Target, a type II toxin-antitoxin system VapC family toxin from Micrococcales: MNLLLDTHVLIWVRAGDPRLPDHFRTAIAEPTNKKFISAITAAEIAVKTTVGKLQAPAEITRSLEHLGFDELPFTHQHAQVLASLPLLHRDPFDRMLIAQALADDLTFLSVDSAVHQYKVKLLHP

Starting binder: GKEEESEDELVKYFREQDSEEEELRLEIQFAKYATGYLDLFAEYMKADHGDPDQKKKLEEKLKIIEKKMEEIEKLMEEYEKAEKQ

Predicted structure:
Amino acid sequence: MNLLLDTHVLIWVRAGDPRLPDHFRTAIAEPTNKKFISAITAAEIAVKTTVGKLQAPAEITRSLEHLGFDELPFTHQHAQVLASLPLLHRDPFDRMLIAQALADDLTFLSVDSAVHQYKVKLLHP
Amino acid sequence: GKEEESEDELVKYFREQDSEEEELRLEIQFAKYATGYLDLFAEYMKADHGDPDQKKKLEEKLKIIEKKMEEIEKLMEEYEKAEKQ
Repeated sequence: MNLLLDTHVLIWVRAGDPRLPDHFRTAIAEPTNKKFISAITAAEIAVKTTVGKLQAPAEITRSLEHLGFDELPFTHQHAQVLASLPLLHRDPFDRMLIAQALADDLTFLSVDSAVHQYKVKLLHP
Repeated sequence: GKEEESEDELVKYFREQDSEEEELRLEIQFAKYATGYLDLFAEYMKADHGDPDQKKKLEEKLKIIEKKMEEIEKLMEEYEKAEKQ
């Protein structure tokens, strides 16, 4: 599977947070799965962090190296899909991530029930 | 009356269309800066200490992009709040 983590899932993975669902943890730990962290997630953390702006992206970069995650840039094709997404919910960061997952046929790891309104691949138990 | 209600509905329809178009524009603009930010940050992390002027220039560019992304995020948040009234 090719996985795209939403921002909350990434934060939980890094923190060892018990809120991370067990089936997400199993999929992320599986060596044959490819795991992506979006440029959108790095930027969201950077703009929402009130302390050490450069520190937050550095921590993400270190996590990518140690956890075997790949970076996913936001491309023109992702923008075309985003332009065609219905406004089913208003979280712009989630919408950008969903557009990437749809365009690249990735499995989107999110616990937000609102994402079920989109025809994006989700990881079910 | 009826004519006023119809005009209010038409004005609301066009305001909603303008708002949705602007939100999409902001989302795309943010995503472009986000990708450039990550690319530039990778350069910053690879910059050798043997060229401290180059690392400082990269840091300055990163801060400019961060400020632009923060401005766009605040605008996107304002549109979200206006809809949740």

All structures and effects described here were computed, with each outcome resting on a prediction of the interface rather than on a measurement.

## Variant 1: D8→A

Binder D8, early in helix 1, had no lasting contact with the target. The alanine variant scored above the starting binder and became the working design. A8 did not reach the target either, so the contacts do not explain the gain. Alanine favors a helix more than aspartate does, which may have contributed.

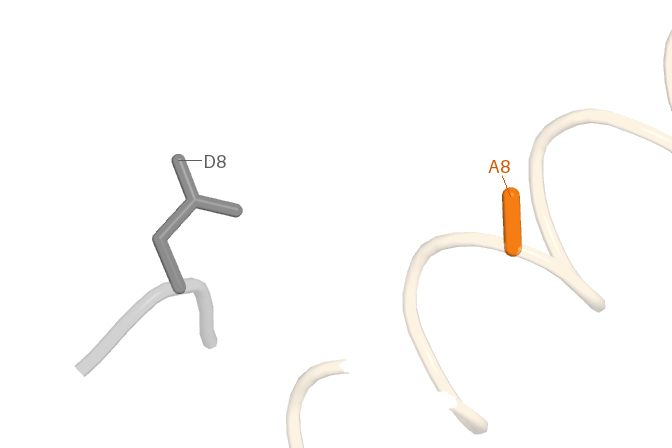
D8→A, with the old binder laid onto the new pose and the old side chain in gray and the new in orange; target residues, blue in these close-ups, are too distant to appear. These views use one predicted model apiece and draw its polar contacts as dashes; the text counts only contacts that most of the models share.

## Variant 2: E73→L

In binder helix 2, E73 lay against target V47 and F93. Leucine here was predicted to be harmful and was not kept. L73 retained both neighbors and added target K48, but across the interface binder Y37 and F41 lost touch with target P57. The target's lysines in this area may suit an acidic side chain better than a purely hydrophobic one.

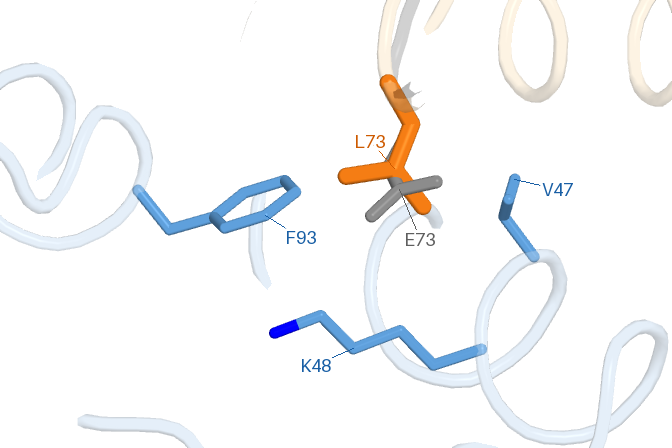
E73→L with target V47, K48 and F93.

## Variant 3: A34→M + L38→P + F41→W + Y44→D

These replacements ran along binder helix 1, where A34 touched target A39 and I40, L38 touched A39 and E71, F41 touched P57 and A58, and Y44 touched L54. The variant scored far below the working design, and no reliable complex was predicted. Proline in the middle of a helix is an obvious suspect, since it breaks the backbone hydrogen bonding, but its effect could not be separated from the others.

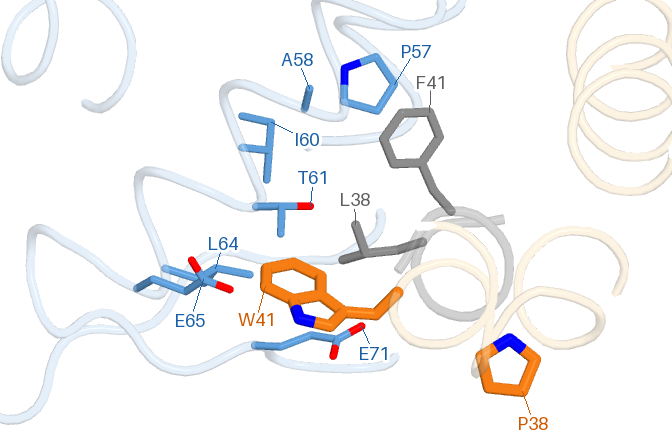
F41→W and L38→P, laid onto the earlier pose, with target P57, A58, I60, T61, L64, E65 and E71.

## Variant 4: E66→I

Binder E66, in helix 2, rested against target K53. With isoleucine, the binder was predicted to bind more tightly, and the replacement was carried forward. I66 settled against target A46, V47 and T50, while binder Y37 traded target P57 for A42. A branched hydrophobic side chain probably suited this largely nonpolar patch better than a charged one.

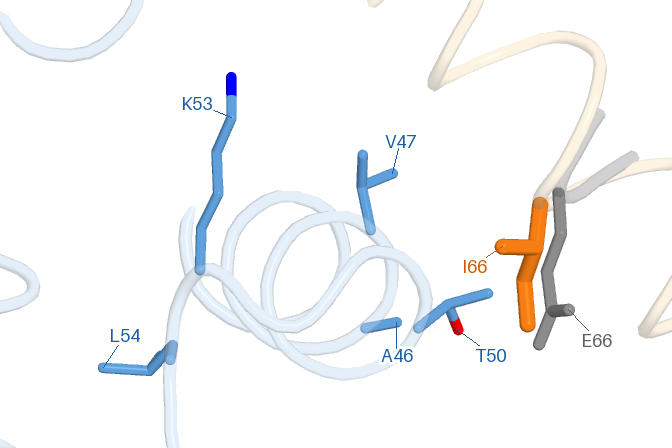
E66→I with target A46, V47, T50, K53 and L54.

## Variant 5: F41→G

By this point binder F41, in helix 1, leaned on target T61. Removing its side chain was predicted to be harmless but no improvement, so the working design kept phenylalanine. G41 made no lasting contact, and binder I66 lost target V47 and T50, while binder E73 gained a salt bridge to target K53. The ring apparently contributed little in this pose.

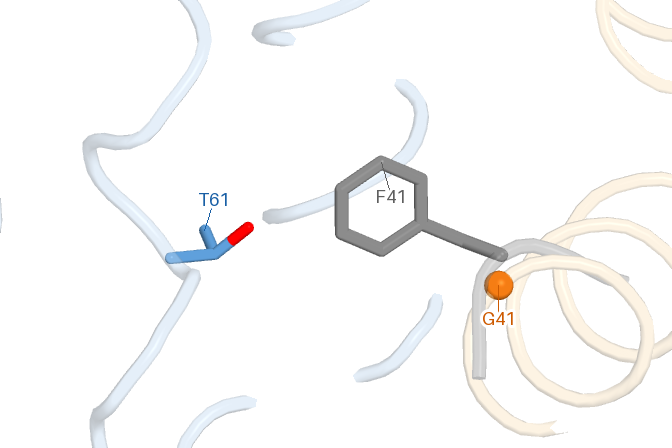
F41→G with target T61.

## Variant 6: E20→M + A34→S + Y37→D + E73→D

In binder helix 1, E20 touched target L87, A34 touched A39 and I40, and Y37 covered A42 and A46; E73, in helix 2, met target F93. The combination was expected to hurt badly and was dropped. The binder could no longer be placed with confidence. Swapping an aromatic ring for a charge over the target's alanines may have been costly, although none of these replacements was tested alone.

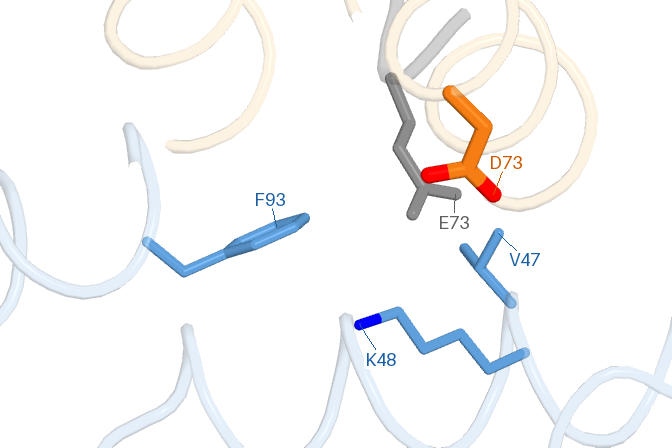
E73→D, laid onto the earlier pose, with target V47, K48 and F93.

## Variant 7: A34→T

The methyl group of binder A34 sat against target A39 and I40. The threonine variant scored below the working design and was set aside. T34 touched target I40 and M96, and the pose shifted: binder L24 left target L82 and A83, and binder E27 left P92. The site probably had too little room for a branched side chain, so that a small addition displaced contacts further along the helix.

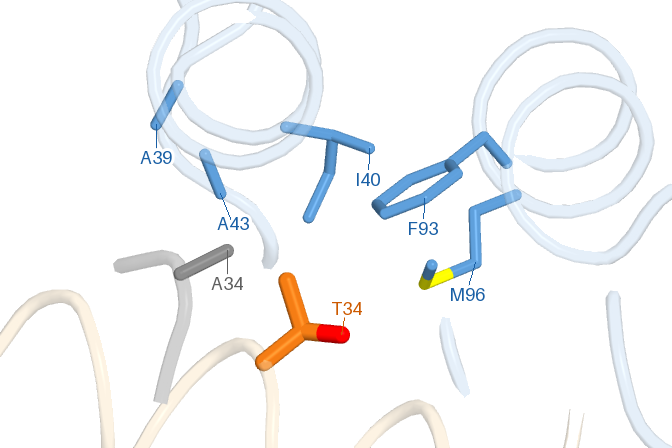
A34→T with target A39, I40, A43, F93 and M96.

## Variant 8: A34→L + L38→M + E70→I + E83→K

Binder A34 and L38 shared target A39, also touching I40 and E71 respectively. In helix 2, binder E70 met target V47 and V51, and E83 formed a salt bridge with target R90. This variant was predicted to bind far more weakly and was rejected. It had no dependable pose. Crowding at position 34 would fit the threonine result, and a lysine facing R90 could be repelled, but neither explanation was isolated.

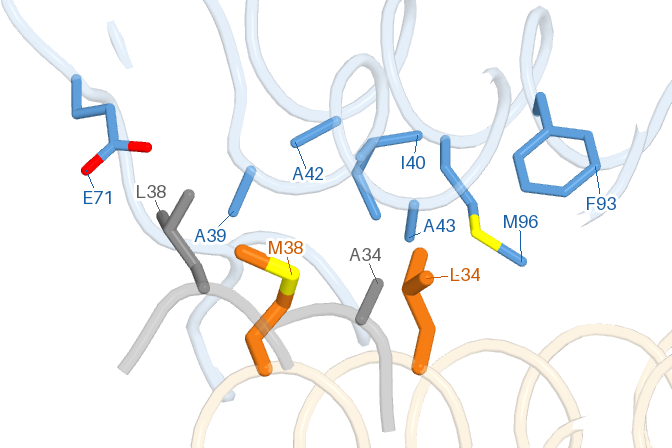
A34→L and L38→M with target A39, I40, A42, A43, E71, F93 and M96.

## Variant 9: T35→F

Binder T35, in helix 1, touched target P73 and hydrogen-bonded to the backbone of F74 in the same loop. Phenylalanine was predicted to be very harmful, and threonine stayed. The prediction gave no trustworthy arrangement of the two chains. The ring could not supply that side-chain hydrogen bond and was probably too bulky so close to the loop.

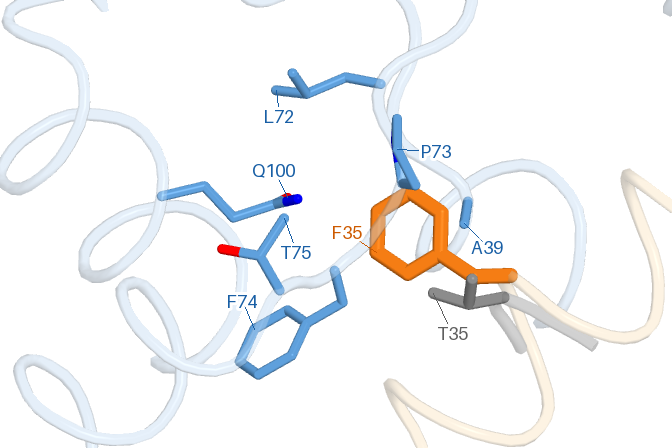
T35→F, laid onto the earlier pose, with target A39, L72, P73, F74, T75 and Q100.

## Variant 10: E27→A + F30→W + E70→Q + E83→D

Binder E27 paired with target R95 and touched P92 and M96, while binder F30 nestled among target A43, F93 and M96. In helix 2, E70 touched target V47 and V51, and E83 paired with target R90. Together the replacements scored far below the working design and were discarded. The binder's placement became uncertain. Losing the R95 salt bridge or overfilling the space around F30 could each have mattered, but the cause remained unresolved.

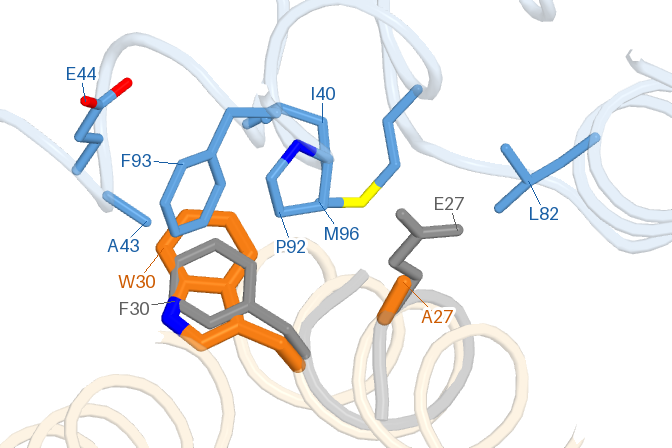
F30→W and E27→A with target I40, A43, E44, L82, P92, F93 and M96.

## Variant 11: T35→R

Binder T35 still held its hydrogen bond to the backbone of target F74, beside P73. Arginine was expected to hurt severely and was not adopted. As with phenylalanine, no credible complex emerged. Arginine can donate hydrogen bonds, so polarity alone seemed insufficient; its long side chain probably could not fit the short gap to the loop.

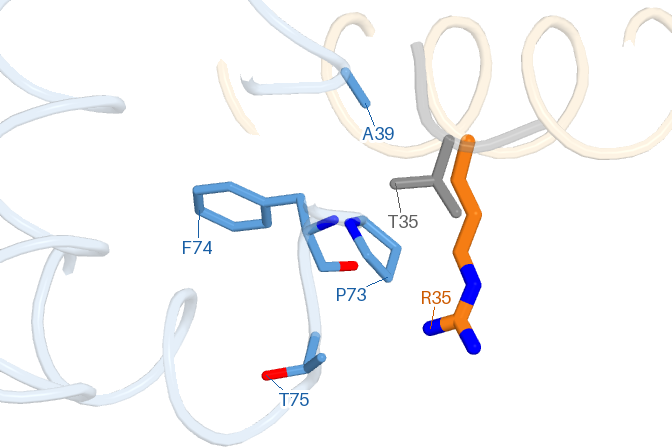
T35→R, laid onto the earlier pose, with target A39, P73, F74 and T75.

## Variant 12: E77→A

Binder E77, in helix 2, formed a salt bridge with target K53. The alanine variant scored about level with the working design, which was left unchanged. A77 had no persistent partner on the target. The salt bridge seemed dispensable, as charge pairs often are when water competes for both partners.

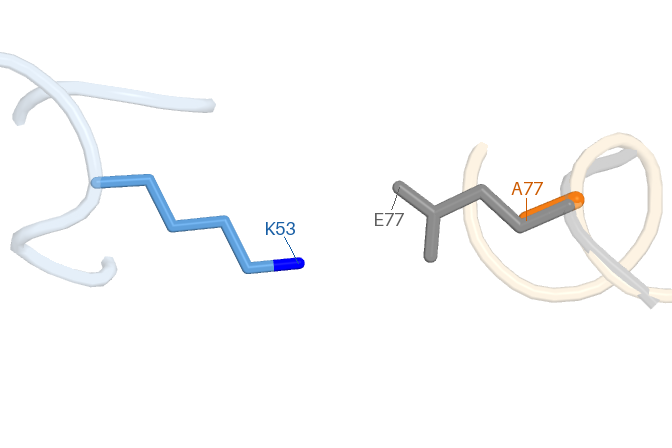
E77→A with target K53.

## Variant 13: Y37→W

Binder Y37, in helix 1, lay over target A42 and A46. The tryptophan variant was predicted to bind more weakly, so tyrosine remained. W37 touched the same alanines, and binder E73 gained a salt bridge to target K48. These contacts do not account for the decline, though the larger ring may have fitted the surface less well.

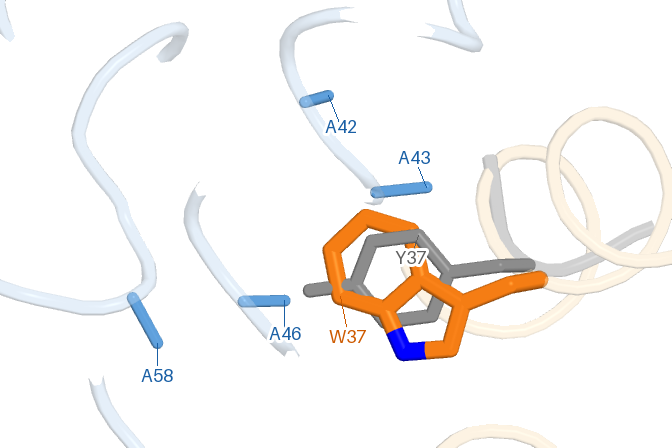
Y37→W with target A42, A43, A46 and A58.

## Variant 14: T35→N

This replacement put an amide in place of the hydroxyl-bearing binder T35, which touched target P73 and bonded to the F74 backbone. It was predicted to be helpful and joined the working design. N35 preserved both interactions and also nestled against F74. Set beside phenylalanine and arginine, this suggested that the loop favored a compact polar residue able to reach its backbone without crowding it.

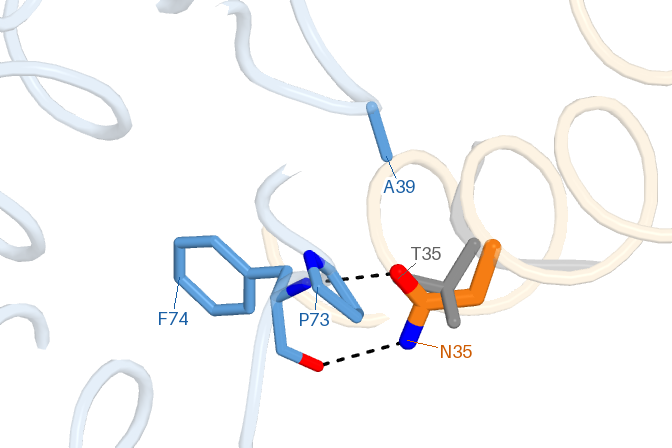
T35→N with target A39, P73 and F74.

## Variant 15: L24→A

Binder L24, in helix 1, rested on target L82 and A83. Shortening it to alanine was expected to hurt greatly, and leucine was retained. A24 no longer kept contact with the target. Such a large effect from a single truncation suggested that L24 was a hydrophobic anchor for this end of the interface.

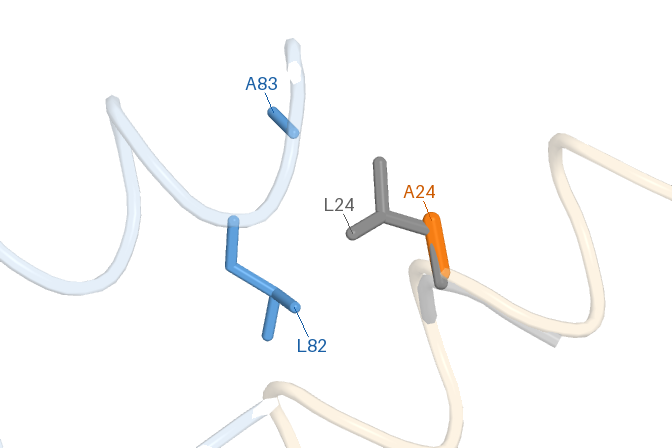
L24→A with target L82 and A83.

## Variant 16: L38→F

Binder L38, in helix 1, touched target A39 and E71. Phenylalanine was predicted to be harmless, with no clear benefit, and was not carried forward. F38 kept those neighbors and extended to target S38 and A42. The position evidently had room for a ring, but broader contact did not translate into tighter predicted binding.

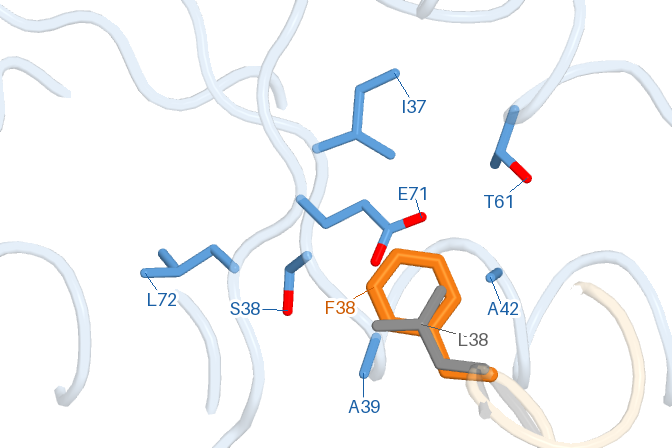
L38→F with target I37, S38, A39, A42, T61, E71 and L72.

## Variant 17: E80→H

Late in helix 2, binder E80 lay alongside target R90. The histidine variant scored much the same as the working design and did not replace it. H80 touched target H89 and R90 and hydrogen-bonded to the R90 backbone, while the salt bridge between binder E77 and target K53 disappeared. The changes may have offset each other, or this edge of the interface may have mattered little.

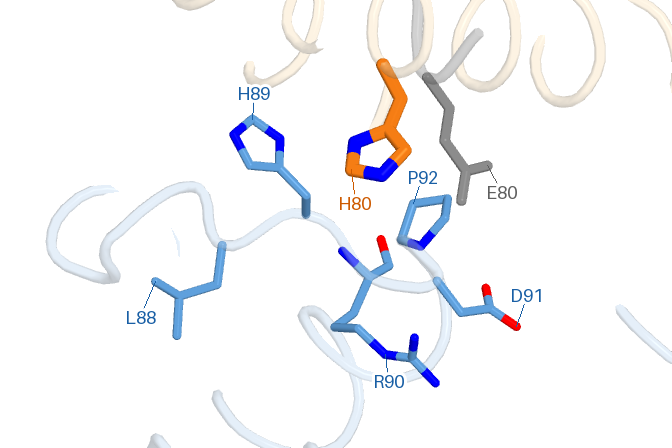
E80→H with target L88, H89, R90, D91 and P92.

## Variant 18: F41→L + A42→L + K63→R + K84→D

Binder F41 only grazed target T61, and binder A42, K63 and K84 had no lasting target contacts. This variant was predicted to bind more tightly and became the working design.

In helix 1, L41 reached target P57, I60 and T61, L42 met target E71, and the unchanged binder M45 gained target T61, L64 and E65. R63 and D84, in helix 2, stayed clear of the target, and binder E77 lost its salt bridge to target K53. More extensive hydrophobic packing along helix 1 is a plausible reason for the gain, but no single replacement could be credited.

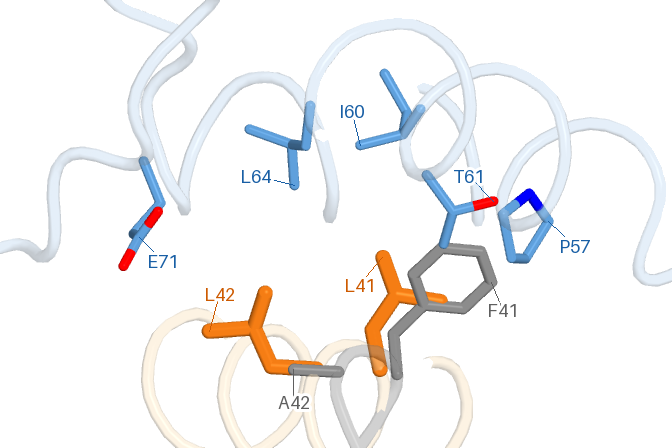
F41→L and A42→L with target P57, I60, T61, L64 and E71.

## The resulting design

The best design overall carried D8→A + T35→N + F41→L + A42→L + K63→R + E66→I + K84→D. It scored far above the starting binder, and its interface was predicted with confidence.

Final binder: GKEEESEAELVKYFREQDSEEEELRLEIQFAKYANGYLDLLLEYMKADHGDPDQKKKLEEKLRIIIKKMEEIEKLMEEYEKAEDQ

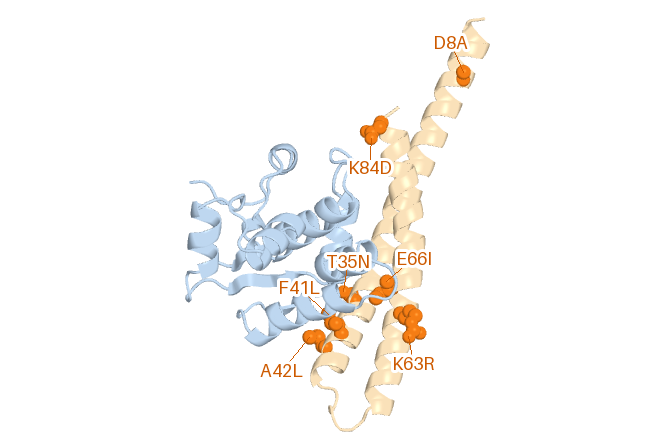
The final complex, with the target in pale blue, the binder in pale orange and the side chains that differ from the start as orange spheres.

## What the predictions favor

The predictions favored a largely hydrophobic face on binder helix 1, with closely matched side-chain sizes. The clearest requirements were a substantial nonpolar residue at 24 against target L82 and A83, a small one at 34 against A39 and I40, and a compact hydrogen-bonding residue at 35, best asparagine among those tried, for the F74 backbone. Tyrosine was preferred to tryptophan at 37, while 38 accepted leucine or phenylalanine.

Binder L41, L42 and M45 extended this face in the best design, though their separate contributions were unknown. Binder F30, among target A43, F93 and M96, and the salt bridge from binder E27 to target R95 also persisted, but were changed only in combination.

On helix 2, the predictions favored isoleucine at 66 near target A46 and glutamate over leucine at 73, with M69 and M76 supplying further, untested hydrophobic contacts. Positions 77 and 80 tolerated the replacements tried.

The predictions argued against truncating L24, enlarging A34, or placing a bulky or long residue at 35. Every combination that altered A34 scored far lower, as did the one altering E27 and F30. Added contacts alone were a poor guide: the larger residue at 38 and the new hydrogen bond at 80 brought no predicted gain.